# Fitting a minibinder to a helical face of a DUF4404 protein

The binder covers a mostly helical surface of a DUF4404 family protein from a Spirochaetales bacterium, whose sequence here may be a single domain. Nonpolar side chains lie among polar and charged ones, with a loop at one edge. The 75-residue minibinder meets this surface with its first and third helices.

Target sequence: MIQNSLIQNTIHDLEAKIQTSENLSVAQRADLLILVKSLSSEVEQLAVTHQEDAGSIADFAQVTTKQVLRTQQNPALLKASVNALETSVEKFEASHPSLTQAVNTFCNYLSGMGI

Starting binder: SRRSRRRRRRRRRRLRRNLRELAPYTRRQIRRQGGGAEAARAALEALEAAFRQATTDQQMIKIIIKILALLDDLT

Here is the predicted structure of the unmutated complex.
Amino acid sequence: MIQNSLIQNTIHDLEAKIQTSENLSVAQRADLLILVKSLSSEVEQLAVTHQEDAGSIADFAQVTTKQVLRTQQNPALLKASVNALETSVEKFEASHPSLTQAVNTFCNYLSGMGI
Amino acid sequence: SRRSRRRRRRRRRRLRRNLRELAPYTRRQIRRQGGGAEAARAALEALEAAFRQATTDQQMIKIIIKILALLDDLT
Repeated sequence: MIQNSLIQNTIHDLEAKIQTSENLSVAQRADLLILVKSLSSEVEQLAVTHQEDAGSIADFAQVTTKQVLRTQQNPALLKASVNALETSVEKFEASHPSLTQAVNTFCNYLSGMGI
Repeated sequence: SRRSRRRRRRRRRRLRRNLRELAPYTRRQIRRQGGGAEAARAALEALEAAFRQATTDQQMIKIIIKILALLDDLT
């Protein structure tokens, strides 16, 4: 599906950013790559039935991670980005609990890194 | 249902709070760019107007993504 291609590209770009970032410890890089792979799997499953929502979640994950990877972080922007990502999956809590859990785990990790 | 409406209201409240934090910060970053920032200022104004007109959570979410992308380009 065309949307799945765009989602895959977004996830690929996110993974590349994590692999090349100067602002991550070895442990943080490894943890983030594991979390992104888990999130990618859940987002691609969602895309089968909710293509546009899945694209938005992938876009938020990319933008939120970029905020964490900045040399000079802004805590308010990171908080806003994390909030938006969490909000984007709320309606799927009952129907896709694994997705919601993957997003919440990802957001908790990013929040711990930023402040 | 009443439960569904309550969840939607909470989501929209969070999204509005999110915008209230992002838009002023983005506007400050645009001002710091100096010359050549007119297009970014117009884009932010259009996004804020679109957010006020949004009728679904999805529309609100997409607008916040666009503001974050605009900010990423500035900084």

All structures and effects on binding described here come from computational prediction, not measurement. Each candidate is made from, and compared with, the best design so far, called the working design. Substitutions are always in the binder.

## Candidate 1

Arg14 changes to His, Arg17 to Lys and Ile65 to Leu. Arg14 bonds to target Thr87 and Glu90, Arg17 has no steady partner, and Ile65 rests on target Ser56, Asp59 and Phe60.

Carrying these substitutions, the binder is predicted to attach with about equal firmness. Its placement is too uncertain to interpret, and the starting binder remains the working design.

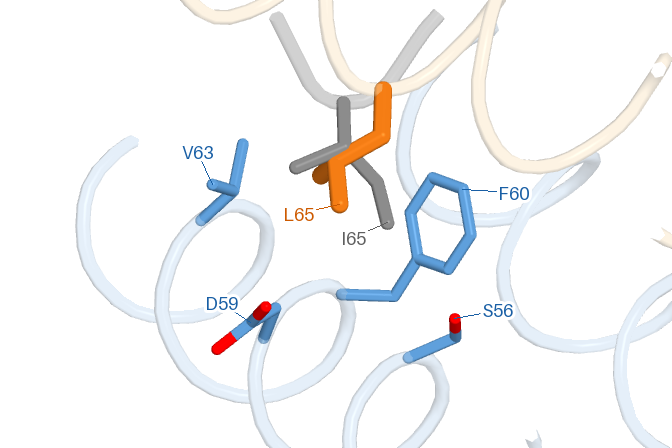
Ile65 to Leu beside target Ser56, Asp59, Phe60 and Val63, with the old side chain gray, the new one orange and the target's residues blue. Only one of the repeated predictions is pictured each time, with dashes for its possible hydrogen bonds; a bond that most other predictions lack is treated as absent in the text.

## Candidate 2

Tyr25 changes to Glu, Gln29 to Glu and Asp72 to Asn. Tyr25 hydrogen-bonds to target Asn74 and touches Leu77, Gln29 has no steady partner, and Asp72 forms a salt bridge with target Lys66.

Predicted binding moves sharply upward, and this becomes the working design. Both glutamates hydrogen-bond to target Asn74, and Glu25 also lies against target Ala76 and Leu77. Asn72 hydrogen-bonds to the target backbone at Val63 and Gln67. These bonds may secure the loop end of the site, though this candidate cannot apportion the credit.

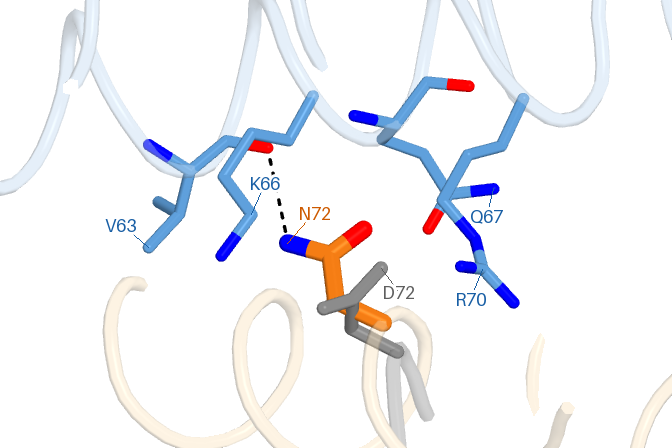
Asp72 to Asn, with target Val63, Lys66, Gln67 and Arg70.

## Candidate 3

Arg14 changes to Lys, Asn18 to Lys and Leu19 to Ala. Arg14 pairs with target Glu90, Asn18 touches target Ala84 and hydrogen-bonds to Thr87, and Leu19 makes no steady target contact.

Together they are a large predicted setback for binding. Lys14 keeps the salt bridge, but Lys18 trades its partners for target Asn83. That shift, or weaker packing within the binder around Ala19, could be responsible.

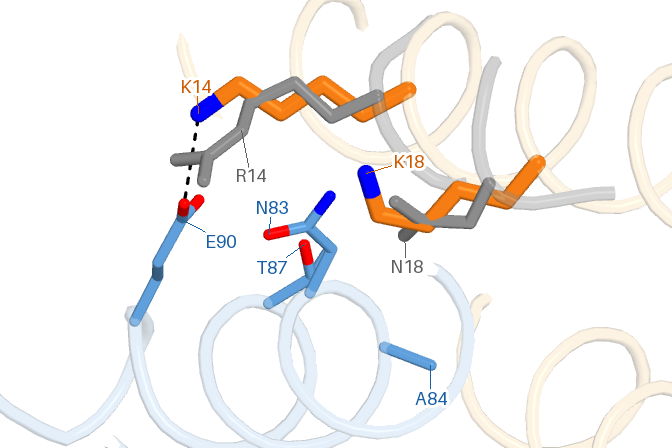
Asn18 to Lys and Arg14 to Lys, with target Asn83, Ala84, Thr87 and Glu90.

## Candidate 4

Arg11 changes to Tyr, Glu25 to Tyr and Gln58 to Glu. Arg11 grazes target Thr87, Glu90 and Lys91, Glu25 bonds to target Asn74, and Gln58 skims target Asp53, Ser56 and Lys91.

The set is predicted to be strongly affinity-reducing. Tyr11 bonds to the backbone of target Thr87, and Glu58 pairs with target Lys91 but approaches the negative Asp53. Tyr25 loses touch with target Ala76. Repulsion or the lost Glu25 may outweigh the new bonds.

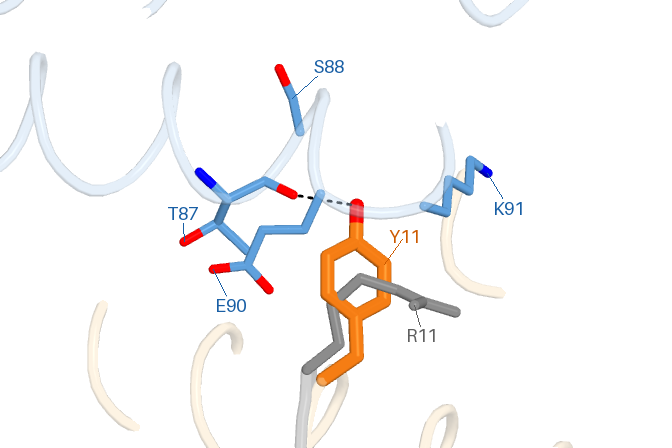
Arg11 to Tyr, with target Thr87, Ser88, Glu90 and Lys91.

## Candidate 5

Glu25 changes to Tyr, Arg28 to Lys and Thr75 to Gln. Glu25 meets target Asn74, Ala76 and Leu77, Arg28 has no steady partner, and Thr75 brushes target Arg70.

Compared with the working design, these produce much looser predicted binding. Gln75 hydrogen-bonds to target Arg70, but Tyr25 merely leans on target Asn74. Tyrosine here has now accompanied two declines, which suggests, without proving, that glutamate fits better.

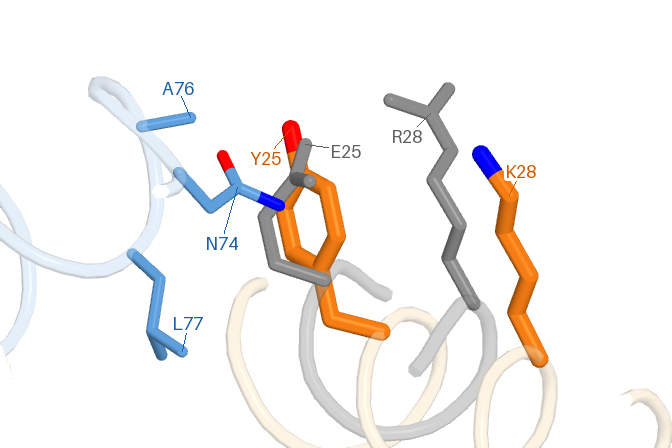
Glu25 to Tyr and Arg28 to Lys, with target Asn74, Ala76 and Leu77.

## Candidate 6

Glu21 changes to Ser, Ile61 to Val and Thr75 to Asn. Ile61 sits against target Phe60 and Ser88, while Glu21 grazes target Ala80 and Asn83, and Thr75 target Arg70.

So altered, the binder is expected to attach far less firmly, and no reliable placement emerges. The smaller valine might leave a gap beside target Phe60, but its effect is not isolated.

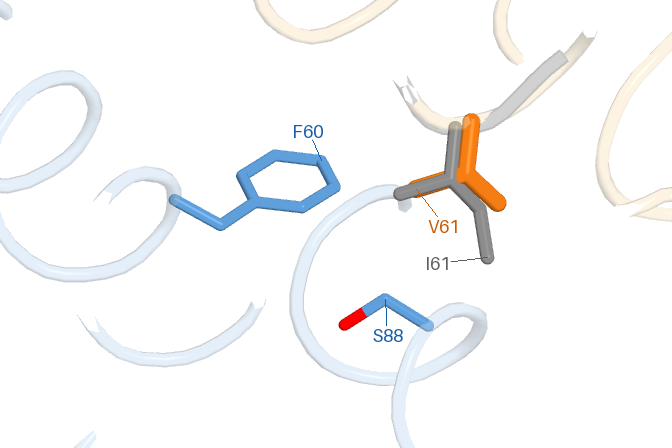
Ile61 to Val, laid onto the earlier design's pose, with target Phe60 and Ser88.

## Candidate 7

Asn72 alone changes back to Asp. The asparagine bonds to the backbone of target Val63 and Gln67 and touches Lys66.

Predicted binding falls steeply. Asp72 regains the salt bridge with target Lys66 but loses the backbone bonds. An amide can donate hydrogen bonds to backbone carbonyls and a carboxylate cannot, which probably explains why the neutral residue is favored.

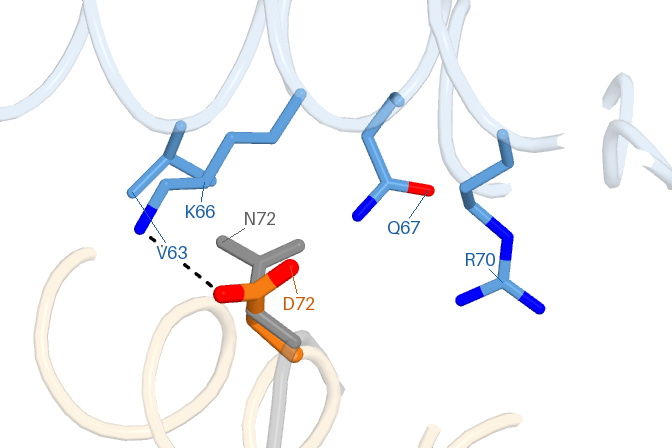
Asn72 to Asp, with target Val63, Lys66, Gln67 and Arg70.

## Candidate 8

Glu29 changes to Gln, Lys62 to Val and Ile64 to Lys. Glu29 bonds to target Asn74, Lys62 lightly contacts target Glu52 and Ser56, and Ile64 lies against target Phe60.

In the prediction this is a major setback, and the binder's position becomes uncertain. Placing a charge in the nonpolar cluster around target Phe60 is one plausible cost, and losing the Glu29 carboxylate is another.

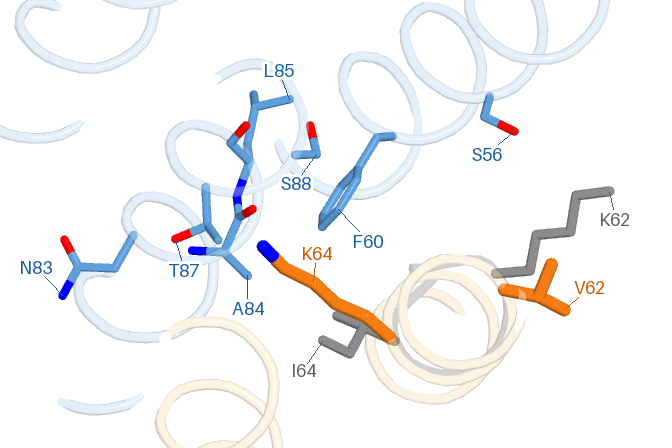
Lys62 to Val and Ile64 to Lys, laid onto the earlier design's pose, with target Ser56, Phe60, Ala84 and Ser88 among others.

## Candidate 9

Ile61, which contacts target Phe60 and Ser88, changes to Trp.

The substitution is computed to be strongly affinity-reducing. Trp61 keeps both partners, but binder Ile65 loses target Val63 and binder Leu71 loses target Gln67. The bulky ring may disturb the seating of the third helix.

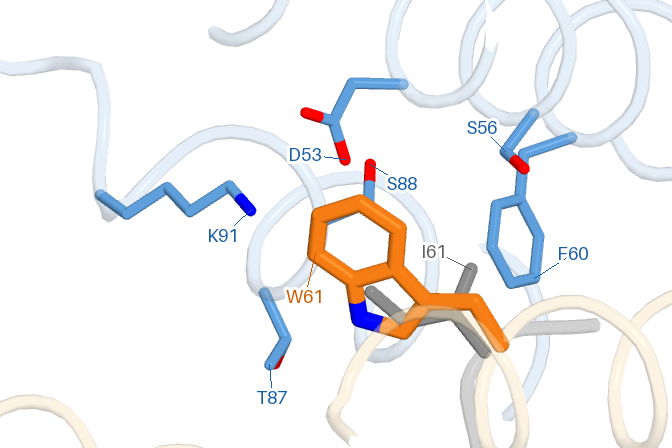
Ile61 to Trp, with target Asp53, Ser56, Phe60, Thr87, Ser88 and Lys91.

## Candidate 10

Arg14 changes to Asn, Leu71 to Phe and Asn72 to Leu. Arg14 pairs with target Glu90, Leu71 touches target Gln67 and Leu77, and Asn72 bonds to the target backbone.

Against the working design, modelled binding is far looser, with no dependable pose. Asn14 cannot form a salt bridge and the Leu72 side chain cannot hydrogen-bond, so either may contribute, as may the larger Phe71.

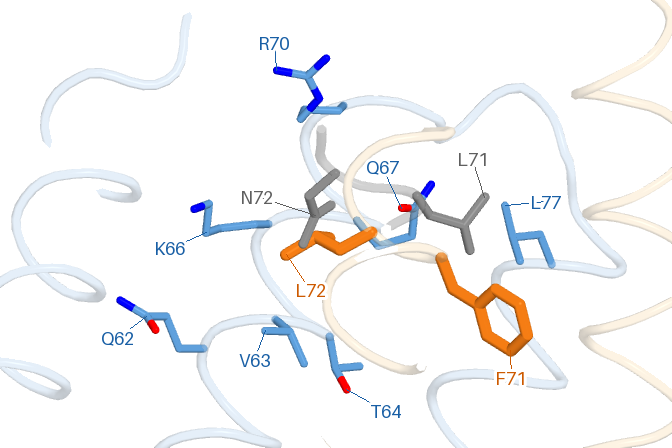
Asn72 to Leu and Leu71 to Phe, laid onto the earlier design's pose, with target Val63, Lys66, Gln67, Arg70 and Leu77 among others.

## Candidate 11

Glu29, a hydrogen-bond partner of target Asn74, changes to Arg.

Carrying Arg29, the binder is predicted to hold much less firmly. The hydrogen bond disappears, and the new positive charge sits near target Arg70. Both changes suggest that this loop prefers an acidic neighbor.

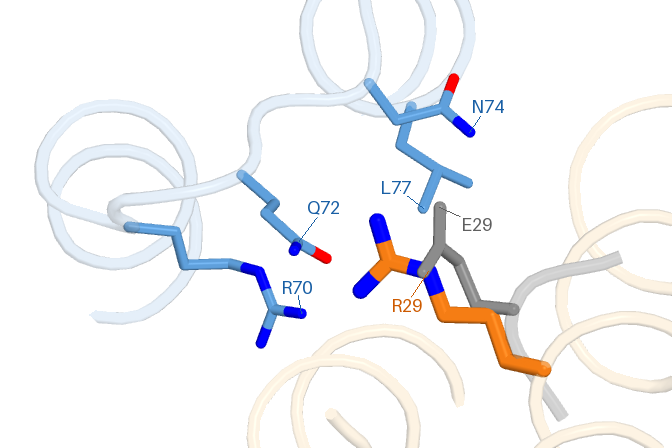
Glu29 to Arg, with target Arg70, Gln72, Asn74 and Leu77.

## Candidate 12

Glu25 changes to Asp. The glutamate bonds to target Asn74 and lies along Ala76 and Leu77.

The predicted direction for binding is sharply downward. Asp25 loses the hydrogen bond and only skims the nonpolar pair. The charge is the same but the side chain is one methylene shorter, so reach appears to matter.

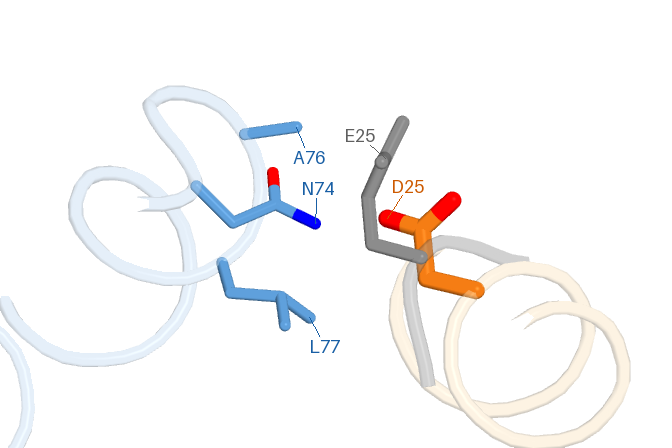
Glu25 to Asp, with target Asn74, Ala76 and Leu77.

## Candidate 13

Ile64, which rests against target Phe60, changes to Met.

This is a predicted setback for binding, though a more moderate one. Met64 still touches target Phe60, so its contacts offer little explanation. Branched isoleucine may fill the space more snugly than flexible methionine.

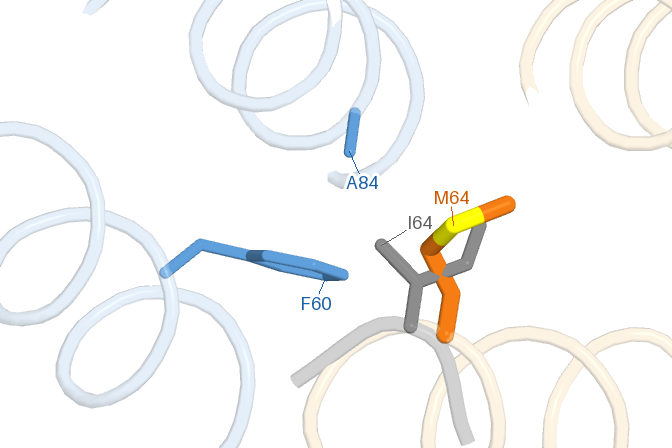
Ile64 to Met, with target Phe60 and Ala84.

## Candidate 14

Arg11 changes to Asn, Glu21 to Asn and Thr75 to Tyr. All make only glancing contacts: Arg11 near target Glu90, Glu21 near target Ala80 and Thr75 near target Arg70.

The combination is expected to reduce affinity greatly. Asn11 remains marginal, Asn21 has no steady partner, and Tyr75 settles against target Arg70. These contacts do not explain so large a drop.

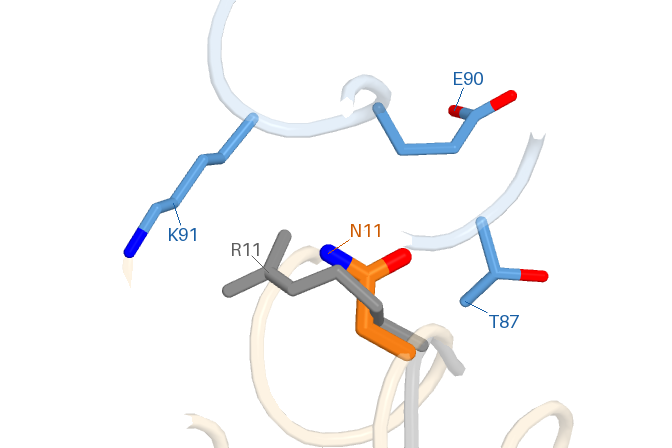
Arg11 to Asn, with target Thr87, Glu90 and Lys91.

## Candidate 15

Ile67, a third-helix residue with no steady target contact, changes to Met.

Relative to the working design, Met67 produces much looser predicted binding. It has no steady target contact either, so the effect is presumably indirect, perhaps through the packing of the binder's own helices.

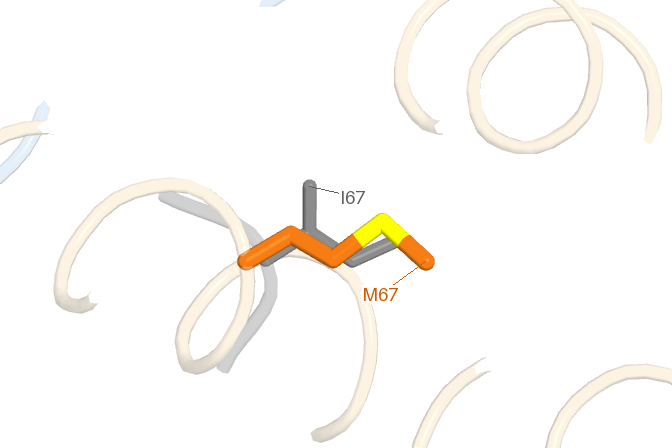
Ile67 to Met, with no target residue close enough to be drawn.

## Candidate 16

Leu22, which lies against target Ala80, changes to Ile.

With Ile22, the binder is predicted to attach more firmly, and this becomes the working design. Ile22 touches target Leu77 as well as Ala80. Binder Leu68 also reaches target Leu77 as binder Leu71 withdraws, and binder Glu29 gains a salt bridge with target Arg70. Moving the side-chain branch nearer the backbone seems to improve the local fit.

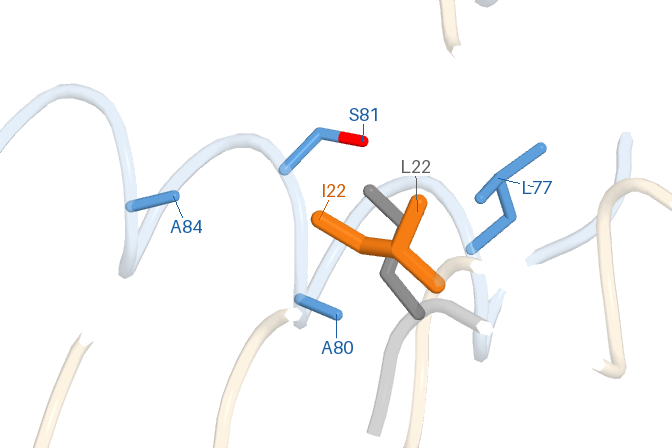
Leu22 to Ile, with target Leu77, Ala80, Ser81 and Ala84.

## Candidate 17

Leu71, now only grazing target Arg70 and Leu77, changes to Ser.

Predicted binding shows no clear movement, so the working design keeps Leu71. Ser71 hydrogen-bonds to target Gln67 and Arg70, but at the edge of the site such bonds may merely replace bonds to water.

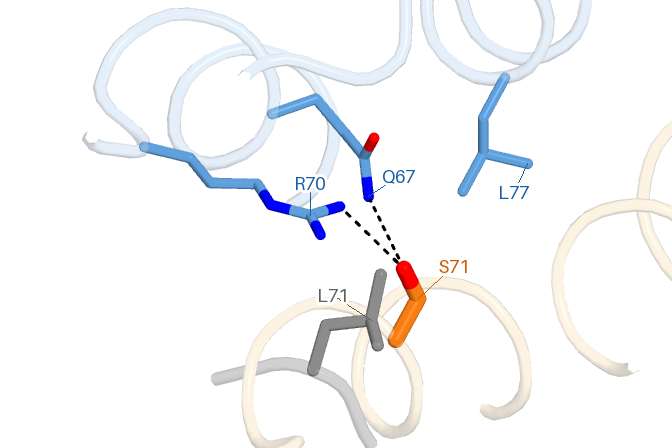
Leu71 to Ser, with target Gln67, Arg70 and Leu77.

## Candidate 18

Leu15 changes to Arg, Glu21 to Thr and Lys62 to Glu. Leu15 contacts target Thr87, Glu21 brushes target Ala80, and Lys62 forms a salt bridge with target Glu52.

These are a large predicted setback, and the binder cannot be placed reliably. Glu62 would face a like charge and Arg15 would put a charge into a nonpolar contact, but neither is tested alone.

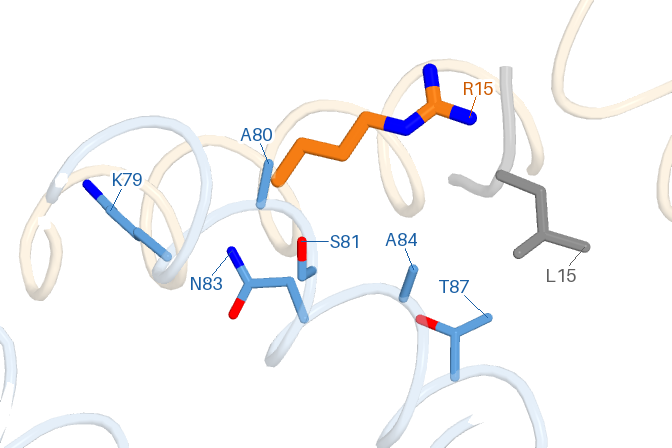
Leu15 to Arg, laid onto the earlier design's pose, with target Ala80, Asn83, Ala84 and Thr87 among others.

## The final design

Candidate 16 is the best overall, carrying Leu22 to Ile, Tyr25 to Glu, Gln29 to Glu and Asp72 to Asn. It is predicted to bind far better than the starting binder, and its interface is modelled with confidence.

Final binder: SRRSRRRRRRRRRRLRRNLREIAPETRREIRRQGGGAEAARAALEALEAAFRQATTDQQMIKIIIKILALLNDLT

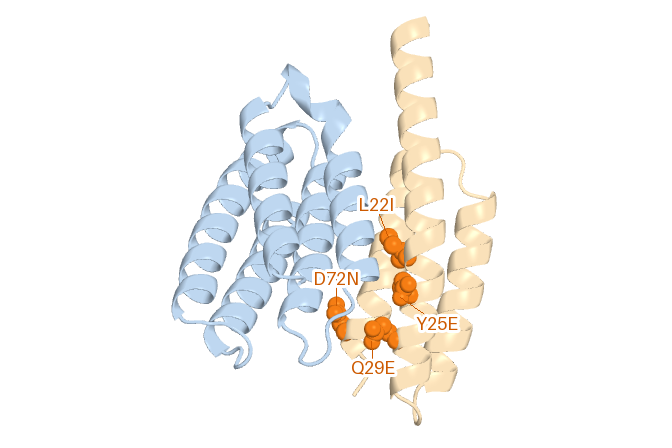
The whole final complex, with the target pale blue, the binder pale orange and the side chains that differ from the start as orange spheres.

## What this target asks of a binder

The predictions favor medium-sized aliphatic side chains at the center. Binder Ile61, Ile64, Ile65 and Leu68 gather around target Phe60, while Ile22 covers target Leu77 and Ala80. Ile67 is worth keeping even without a steady target contact.

Near the target's loop, they favor precise polar chemistry: Glu25 long enough to reach target Asn74, Glu29 facing target Asn74 and Arg70, and a neutral amide at position 72, where the target backbone offers hydrogen bonds. Position 71 tolerates leucine or serine. At the other end, binder Arg14 and Lys62 complement target Glu90 and Glu52, although neither is tested singly.

The predictions argue against tryptophan at binder position 61, methionine at 64 or 67, aspartate at 25 or 72, and arginine at 29. At this site, shape and reach appear to matter more than simply adding polar bonds.